Fitting a nanobody to a helix-turn-helix DNA binding domain protein

A surface made of helices and an adjoining loop, with charged, polar and oily side chains close together, poses an awkward chemical problem. A binder gains by covering the oily parts, but pays for each polar group it takes out of water without offering a new partner. A nanobody faced that problem here against a helix-turn-helix DNA binding domain protein. The structures were predicted, and every verdict on binding was computed from them rather than measured.

The target was: MMNDILKEIMTELDKLWNAEIDKAESTCDAGTFEVSRNHSSRAHGIHLAEQIVRTAFFKRGYVVSDE

The starting nanobody was: QVQLVESGGGLVQAGGSLRLSCAASGRTSSIFKTGWFRQAPGKEREIVGAIGSSDGKTYYADSVRGRVTISRDYAQNTVYLQMNSLKPEDTAVYYCAALAAEYDYGSGRPPILVYWGQGTQVTVSS

Folding the sequences together gives this model.
Amino acid sequence: MMNDILKEIMTELDKLWNAEIDKAESTCDAGTFEVSRNHSSRAHGIHLAEQIVRTAFFKRGYVVSDE
Amino acid sequence: QVQLVESGGGLVQAGGSLRLSCAASGRTSSIFKTGWFRQAPGKEREIVGAIGSSDGKTYYADSVRGRVTISRDYAQNTVYLQMNSLKPEDTAVYYCAALAAEYDYGSGRPPILVYWGQGTQVTVSS
């Protein structure tokens, strides 16, 4: 139950992470490096959010490792 | 790869104190949270508390609040659980666990992994 909720949240954050990485790559290929760097920074922020979510579950005793 | 080793368990009289250690080795810079858990006979494992690796902020479960302190030693990569005013109900196997992430732009989303120690027995006699 709680592990299913955690998986749903992480899946949505992974989708956002991948979208930002895709944009960082395409704008880097196009030579718009400031825009590319902004997308990379957003991806980093999404991963920090993933850590926050995992910590919240960890504090409640729900411990799951990614595979 | 992270390894965690607990130590400091043993027999103590009610009202006494005990300090447990969780020594981490390997890629310890990837650890962002370390927690202490316990499992008493016939009971489910429960959180005791946790500490953040970078911010040092602590969390304590209601069942132990006011009687335990979690701290860390940066130089030795060790997290401590200080337990005071021990009760027979605190008798359990105590485990440390760590959440770890390695940030790597070139290999996809960094996984968040959990590492467990082997556990150390704490027995509180009345």

Residues are numbered sequentially along each chain, not by an antibody scheme. Every mutation was in the binder, and each mutant was compared with the working design, the best so far. The starting nanobody could not be placed on the target with confidence.

We begin with L113K, in the CDR3 loop, which left predicted binding about the same. Neither the leucine nor the lysine version had a reliable pose, so there were no contacts to compare.

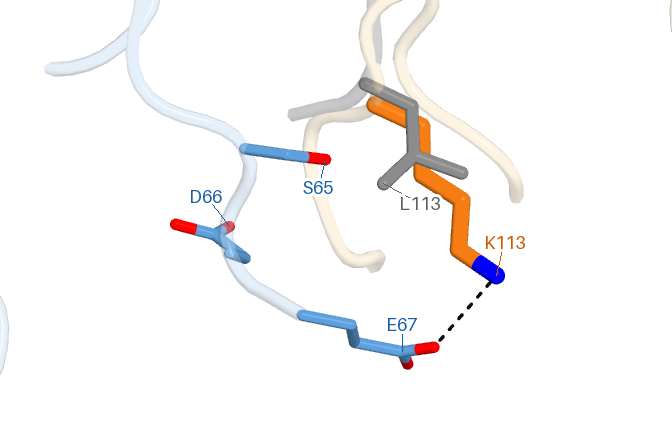
L113K is shown near target S65, D66 and E67, with the old side chain gray, the new one orange and the target residues blue. These views use one predicted model apiece and draw its polar contacts as dashes; the text goes by what most predictions agree on, which may be fewer bonds.

F32N/G35S, in CDR1, made predicted binding weaker. An aromatic ring and a glycine both gave way to small polar side chains, but with no trustworthy complex the cause stayed unclear.

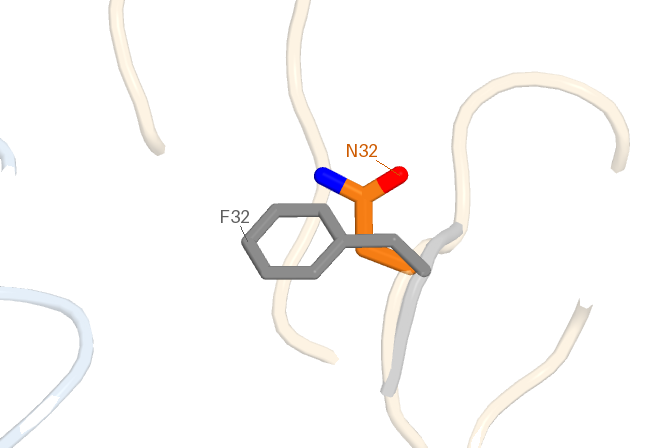
F32N is shown with the old binder laid onto the new pose and no target residue close enough to draw.

Predicted binding was also weaker for G108I/R109N. The pair added bulk to CDR3 and removed a positive charge, and again the placement was too uncertain to interpret.

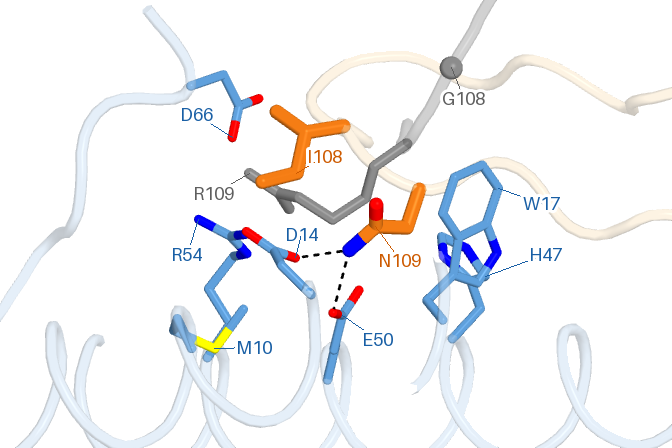
G108I/R109N is shown with target residues including D14, W17 and E50.

With I112Q, binding was again predicted to be weaker. A hydrophobic CDR3 side chain had become an amide, though no dependable contacts explained the loss.

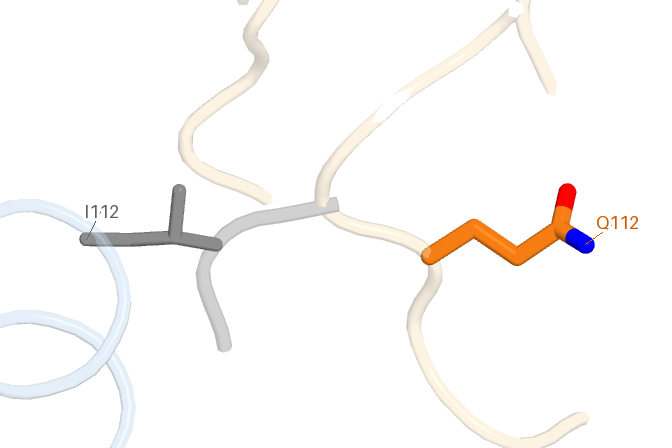
I112Q is shown with the old binder laid onto the new pose and no target residue within drawing range.

K33L, in CDR1, made predicted binding far stronger. A confident pose emerged, with the leucine resting against T55 and F58 on a target helix. Leucine probably suited that patch because it could cover a methyl group and an aromatic ring without burying a charge. This mutant became the working design.

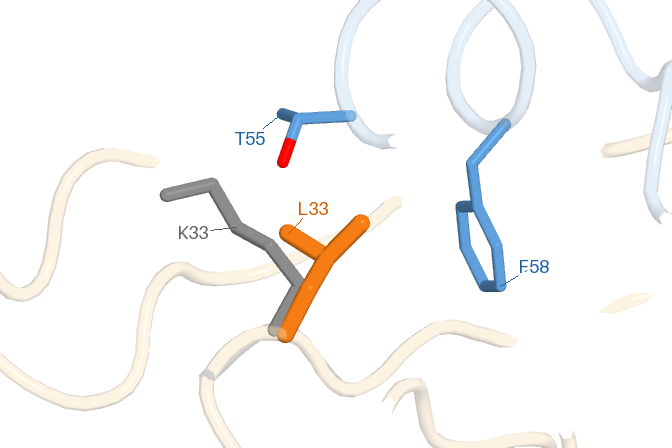
K33L is shown with target T55 and F58.

A101T, in CDR3, left predicted binding essentially unchanged. The alanine had only grazed target H47 and Q51, whereas threonine hydrogen-bonded to both and lay against H47. Meanwhile, binder P110 lost its packing on H47, and binder I112 lost a backbone hydrogen bond to target R54. Gains and losses may have cancelled, and the mutation was set aside.

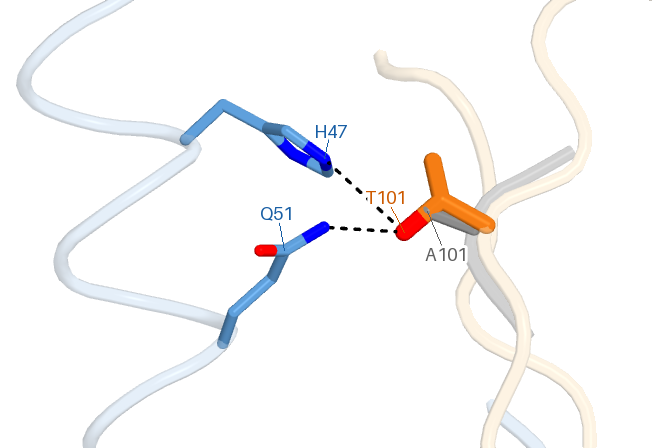
A101T is shown with target H47 and Q51.

G35E/L113Y gave far weaker predicted binding. Binder G35 had been in slight contact with target F58, and binder L113 with target S65 and D66, but now the pose became uncertain. A carboxylate beside the phenyl ring was a plausible problem, although the tyrosine could also have contributed.

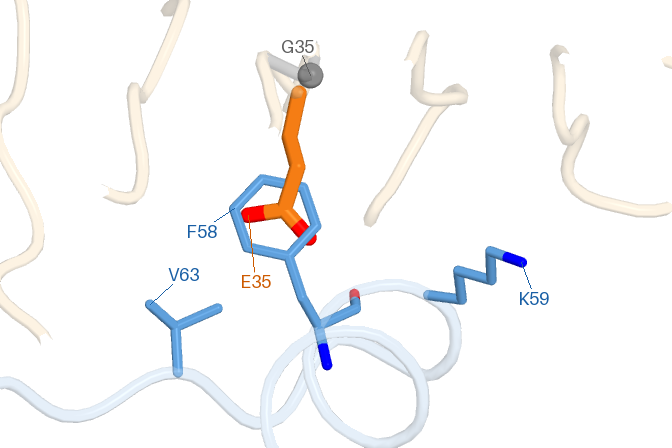
G35E is shown on the earlier design's pose, with target F58, K59 and V63.

For F32Y/L33R, predicted binding was far weaker. Binder F32 had lain against target Q51, and binder L33 against T55 and F58, while the mutant had no reliable placement. Arginine restored a positive charge where the starting lysine had been, which made it the likelier cause, though this pair alone could not show that.

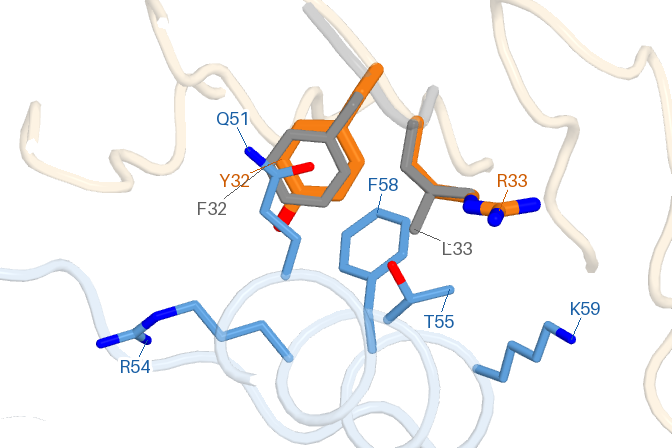
F32Y/L33R is shown with target residues including Q51, T55 and F58.

G35T on its own made predicted binding far weaker. Glycine had just brushed target F58, and with threonine the confident pose disappeared. Serine, glutamate and threonine here had all appeared in poorer mutants, suggesting that glycine left room for the ring or preserved the binder's local shape.

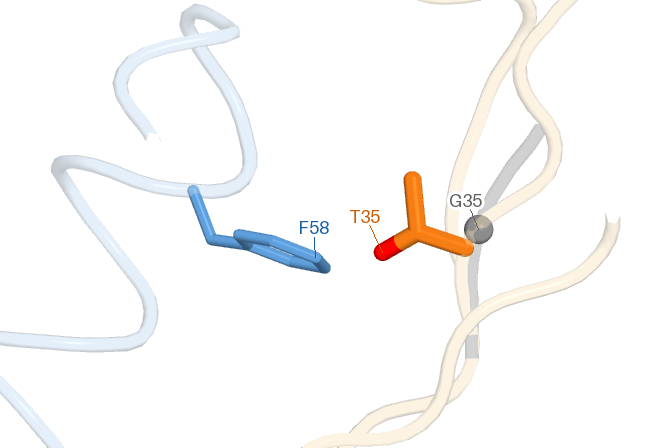
G35T is shown with target F58.

P111L/L113K, in CDR3, produced stronger predicted binding. Leucine at 111 packed against target D66, as proline had, while lysine at 113 traded slight contact with target S65 and D66 for no steady partner. Binder P110 gained packing against target W17. However, binder R109 lost its packing on target D14 and its salt bridge to D66, and binder I112 lost its backbone hydrogen bond to R54. The loop seemed to have resettled, with no single contact explaining the gain. Both mutations entered the working design.

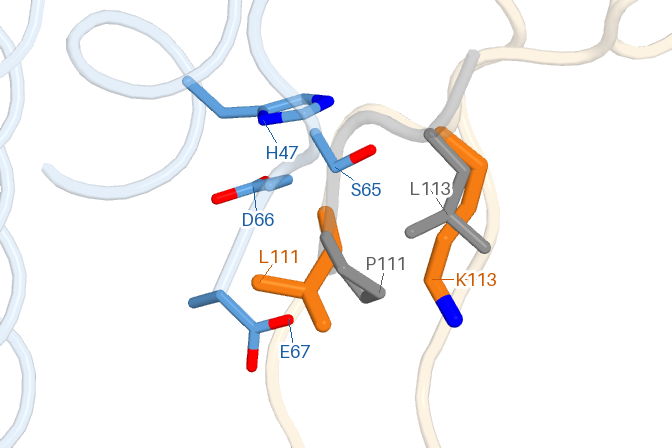
P111L/L113K is shown with target H47, S65, D66 and E67.

R109M left predicted binding far weaker. The arginine had formed salt bridges with target D14 and E50 while leaning on W17. Methionine kept the tryptophan contact but could not pair with the acids, so the charge was probably what mattered. Binder L111 also lost its packing on target D66, and new packing of binder V114 on target S65 did not compensate.

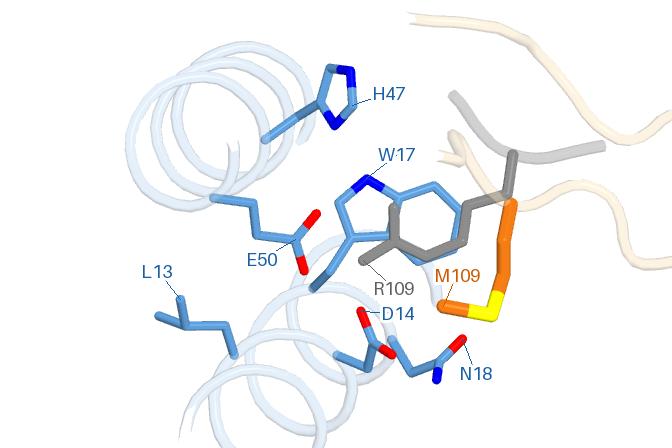
R109M is shown with target residues including D14, W17 and E50.

Next door, G108A gave weaker predicted binding. Glycine and alanine both only skimmed target W17, so the local contacts explained little. Binder L111 lost its packing against target D66, hinting that the added methyl group altered the loop's shape.

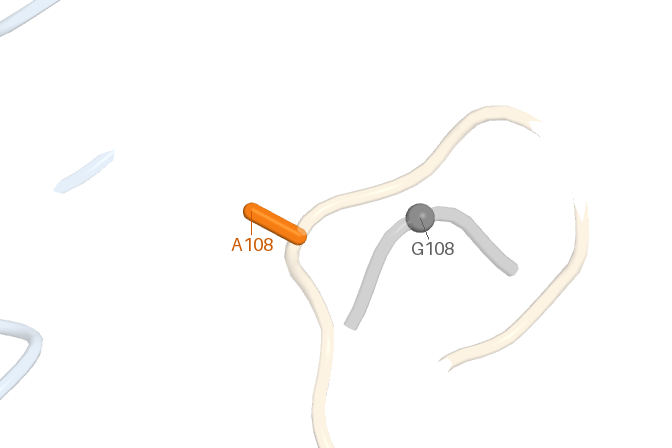
G108A is shown with no target residue near enough to draw.

Binding was predicted to be far weaker with A97N/R109M. Binder A97, at the base of CDR3, had sat against target F58, and binder R109 had engaged target D14, E50 and W17. The mutant could not be placed confidently. Since R109M was already damaging alone, the asparagine's share remained unknown.

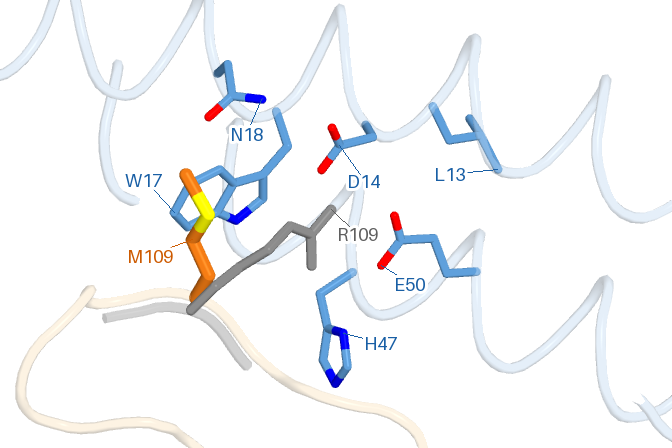
R109M is shown on the earlier design's pose, with target residues including D14, W17 and E50.

A97Q, by itself, also made predicted binding far weaker. Replacing the methyl group that touched target F58 left no dependable pose. A longer, polar side chain was presumably a poor fit in the space beside that ring.

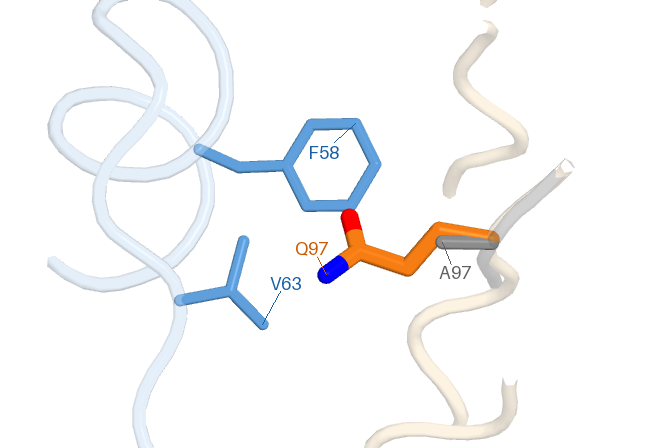
A97Q is shown on the earlier design's pose, with target F58 and V63.

P110G led to far weaker predicted binding. Proline had nestled against target W17 and H47, which glycine hardly reached, and binder L111 lost its packing on target D66. The proline ring likely supplied both a nonpolar surface and stiffness for CDR3.

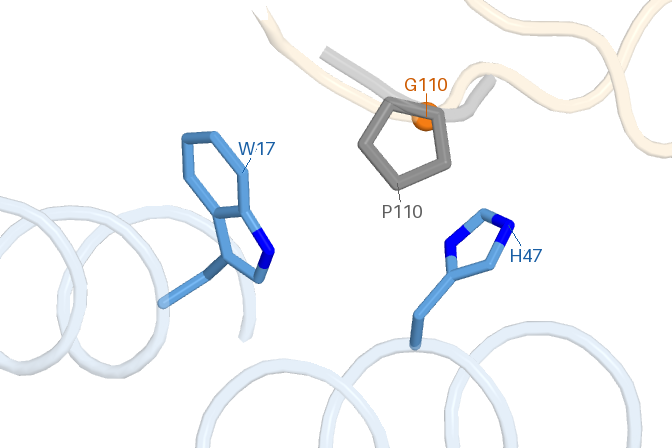
P110G is shown with target W17 and H47.

The reversion L111P made predicted binding weaker. Leucine had rested on target D66, whereas the restored proline held no steady contact, although binder R109 regained packing on target D14. Because binder K113 stayed in place, this mutant showed that leucine at 111 was preferred in that background.

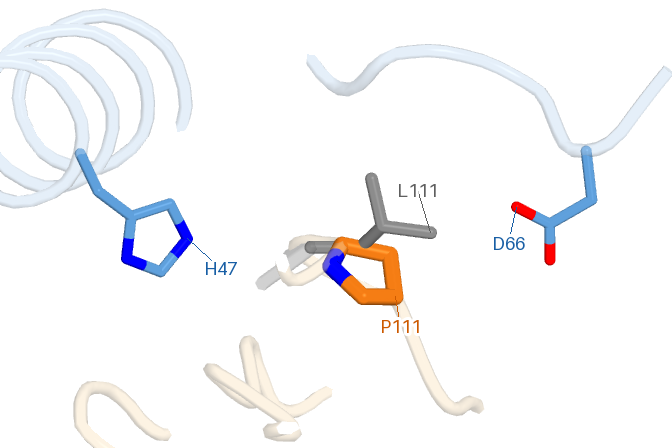
L111P is shown with target H47 and D66.

F32Y alone made no appreciable difference to predicted binding. Either ring lay against target Q51. Binder L111 lost its packing on target D66 and binder I112 its backbone hydrogen bond to the same residue, so losing D66 contacts was not always costly. The result also pointed toward arginine as the trouble in F32Y/L33R, albeit in a different background. The working design kept phenylalanine.

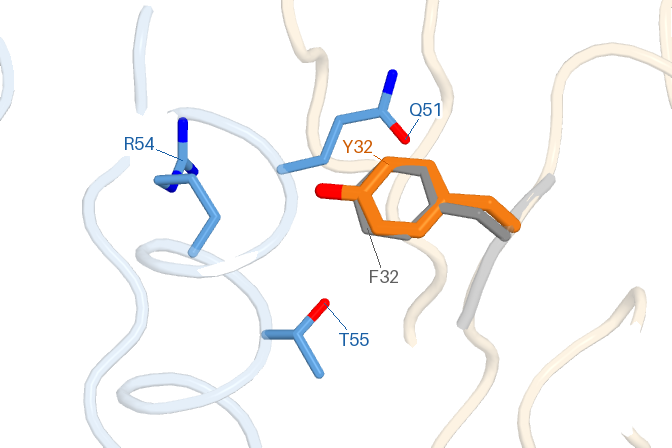
F32Y is shown with target Q51, R54 and T55.

A101T, now alongside L111 and K113, made predicted binding stronger. As before, threonine turned faint contact with target H47 and Q51 into hydrogen bonds to both, plus packing on H47. This time binder P110 stayed against H47, and binder V114 gained packing on target V64 and a backbone hydrogen bond to S65, while framework I47 lost its packing on target G61. The altered loop apparently accommodated threonine more easily, and the mutation was kept.

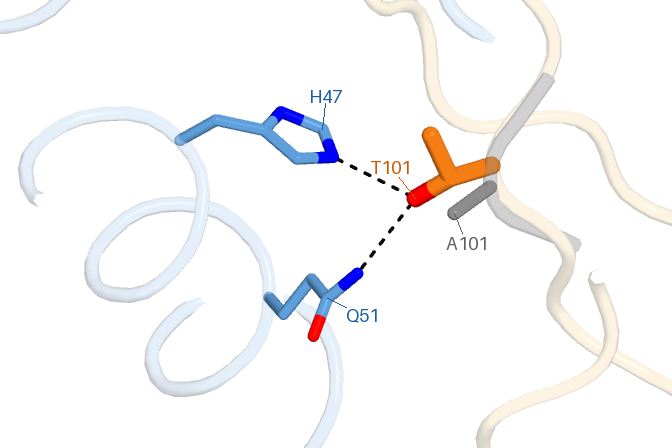
A101T is shown beside target H47 and Q51.

The best design overall was therefore K33L/A101T/P111L/L113K, with a confidently modelled interface and far stronger predicted binding than the start.

Its sequence was: QVQLVESGGGLVQAGGSLRLSCAASGRTSSIFLTGWFRQAPGKEREIVGAIGSSDGKTYYADSVRGRVTISRDYAQNTVYLQMNSLKPEDTAVYYCAALATEYDYGSGRPLIKVYWGQGTQVTVSS

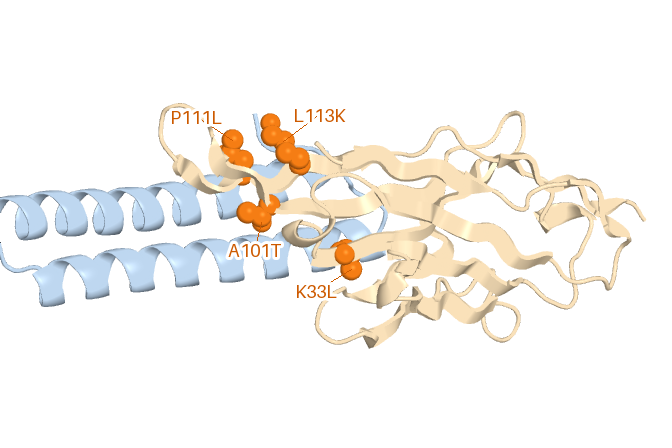
The whole final complex is shown with the target pale blue, the binder pale orange and the side chains that differ from the start as orange spheres.

So what did this target want from a binder? Above all, the predictions favored a nonpolar enclosure for target F58, built from binder L33, F37, I47, A50, A97 and L99. They preferred leucine to a positive residue at 33, and very small residues at 35 and 97. Around that enclosure, either phenylalanine or tyrosine at 32 could cover target Q51, and binder Y59 in CDR2 lay against target K59 and hydrogen-bonded to its backbone.

Along CDR3, the predictions favored arginine at 109 for target D14 and E50, glycine at 108, proline at 110 against target W17 and H47, and leucine at 111. Threonine at 101 supplied hydrogen bonds to target H47 and Q51, but helped only after the loop had changed. In the final model, binder I112 spanned target H47, E50, Q51 and R54 while its backbone bonded to D66. Binder K113 paired with target E67, binder V114 covered target V63 through S65, and framework W116 met V63. Several of these positions were never mutated, so their roles rested on modelled contacts alone.

What the predictions argued against was putting charge or polar bulk beside target F58, removing the positive charge at binder 109, or disturbing the glycine and proline on either side of it.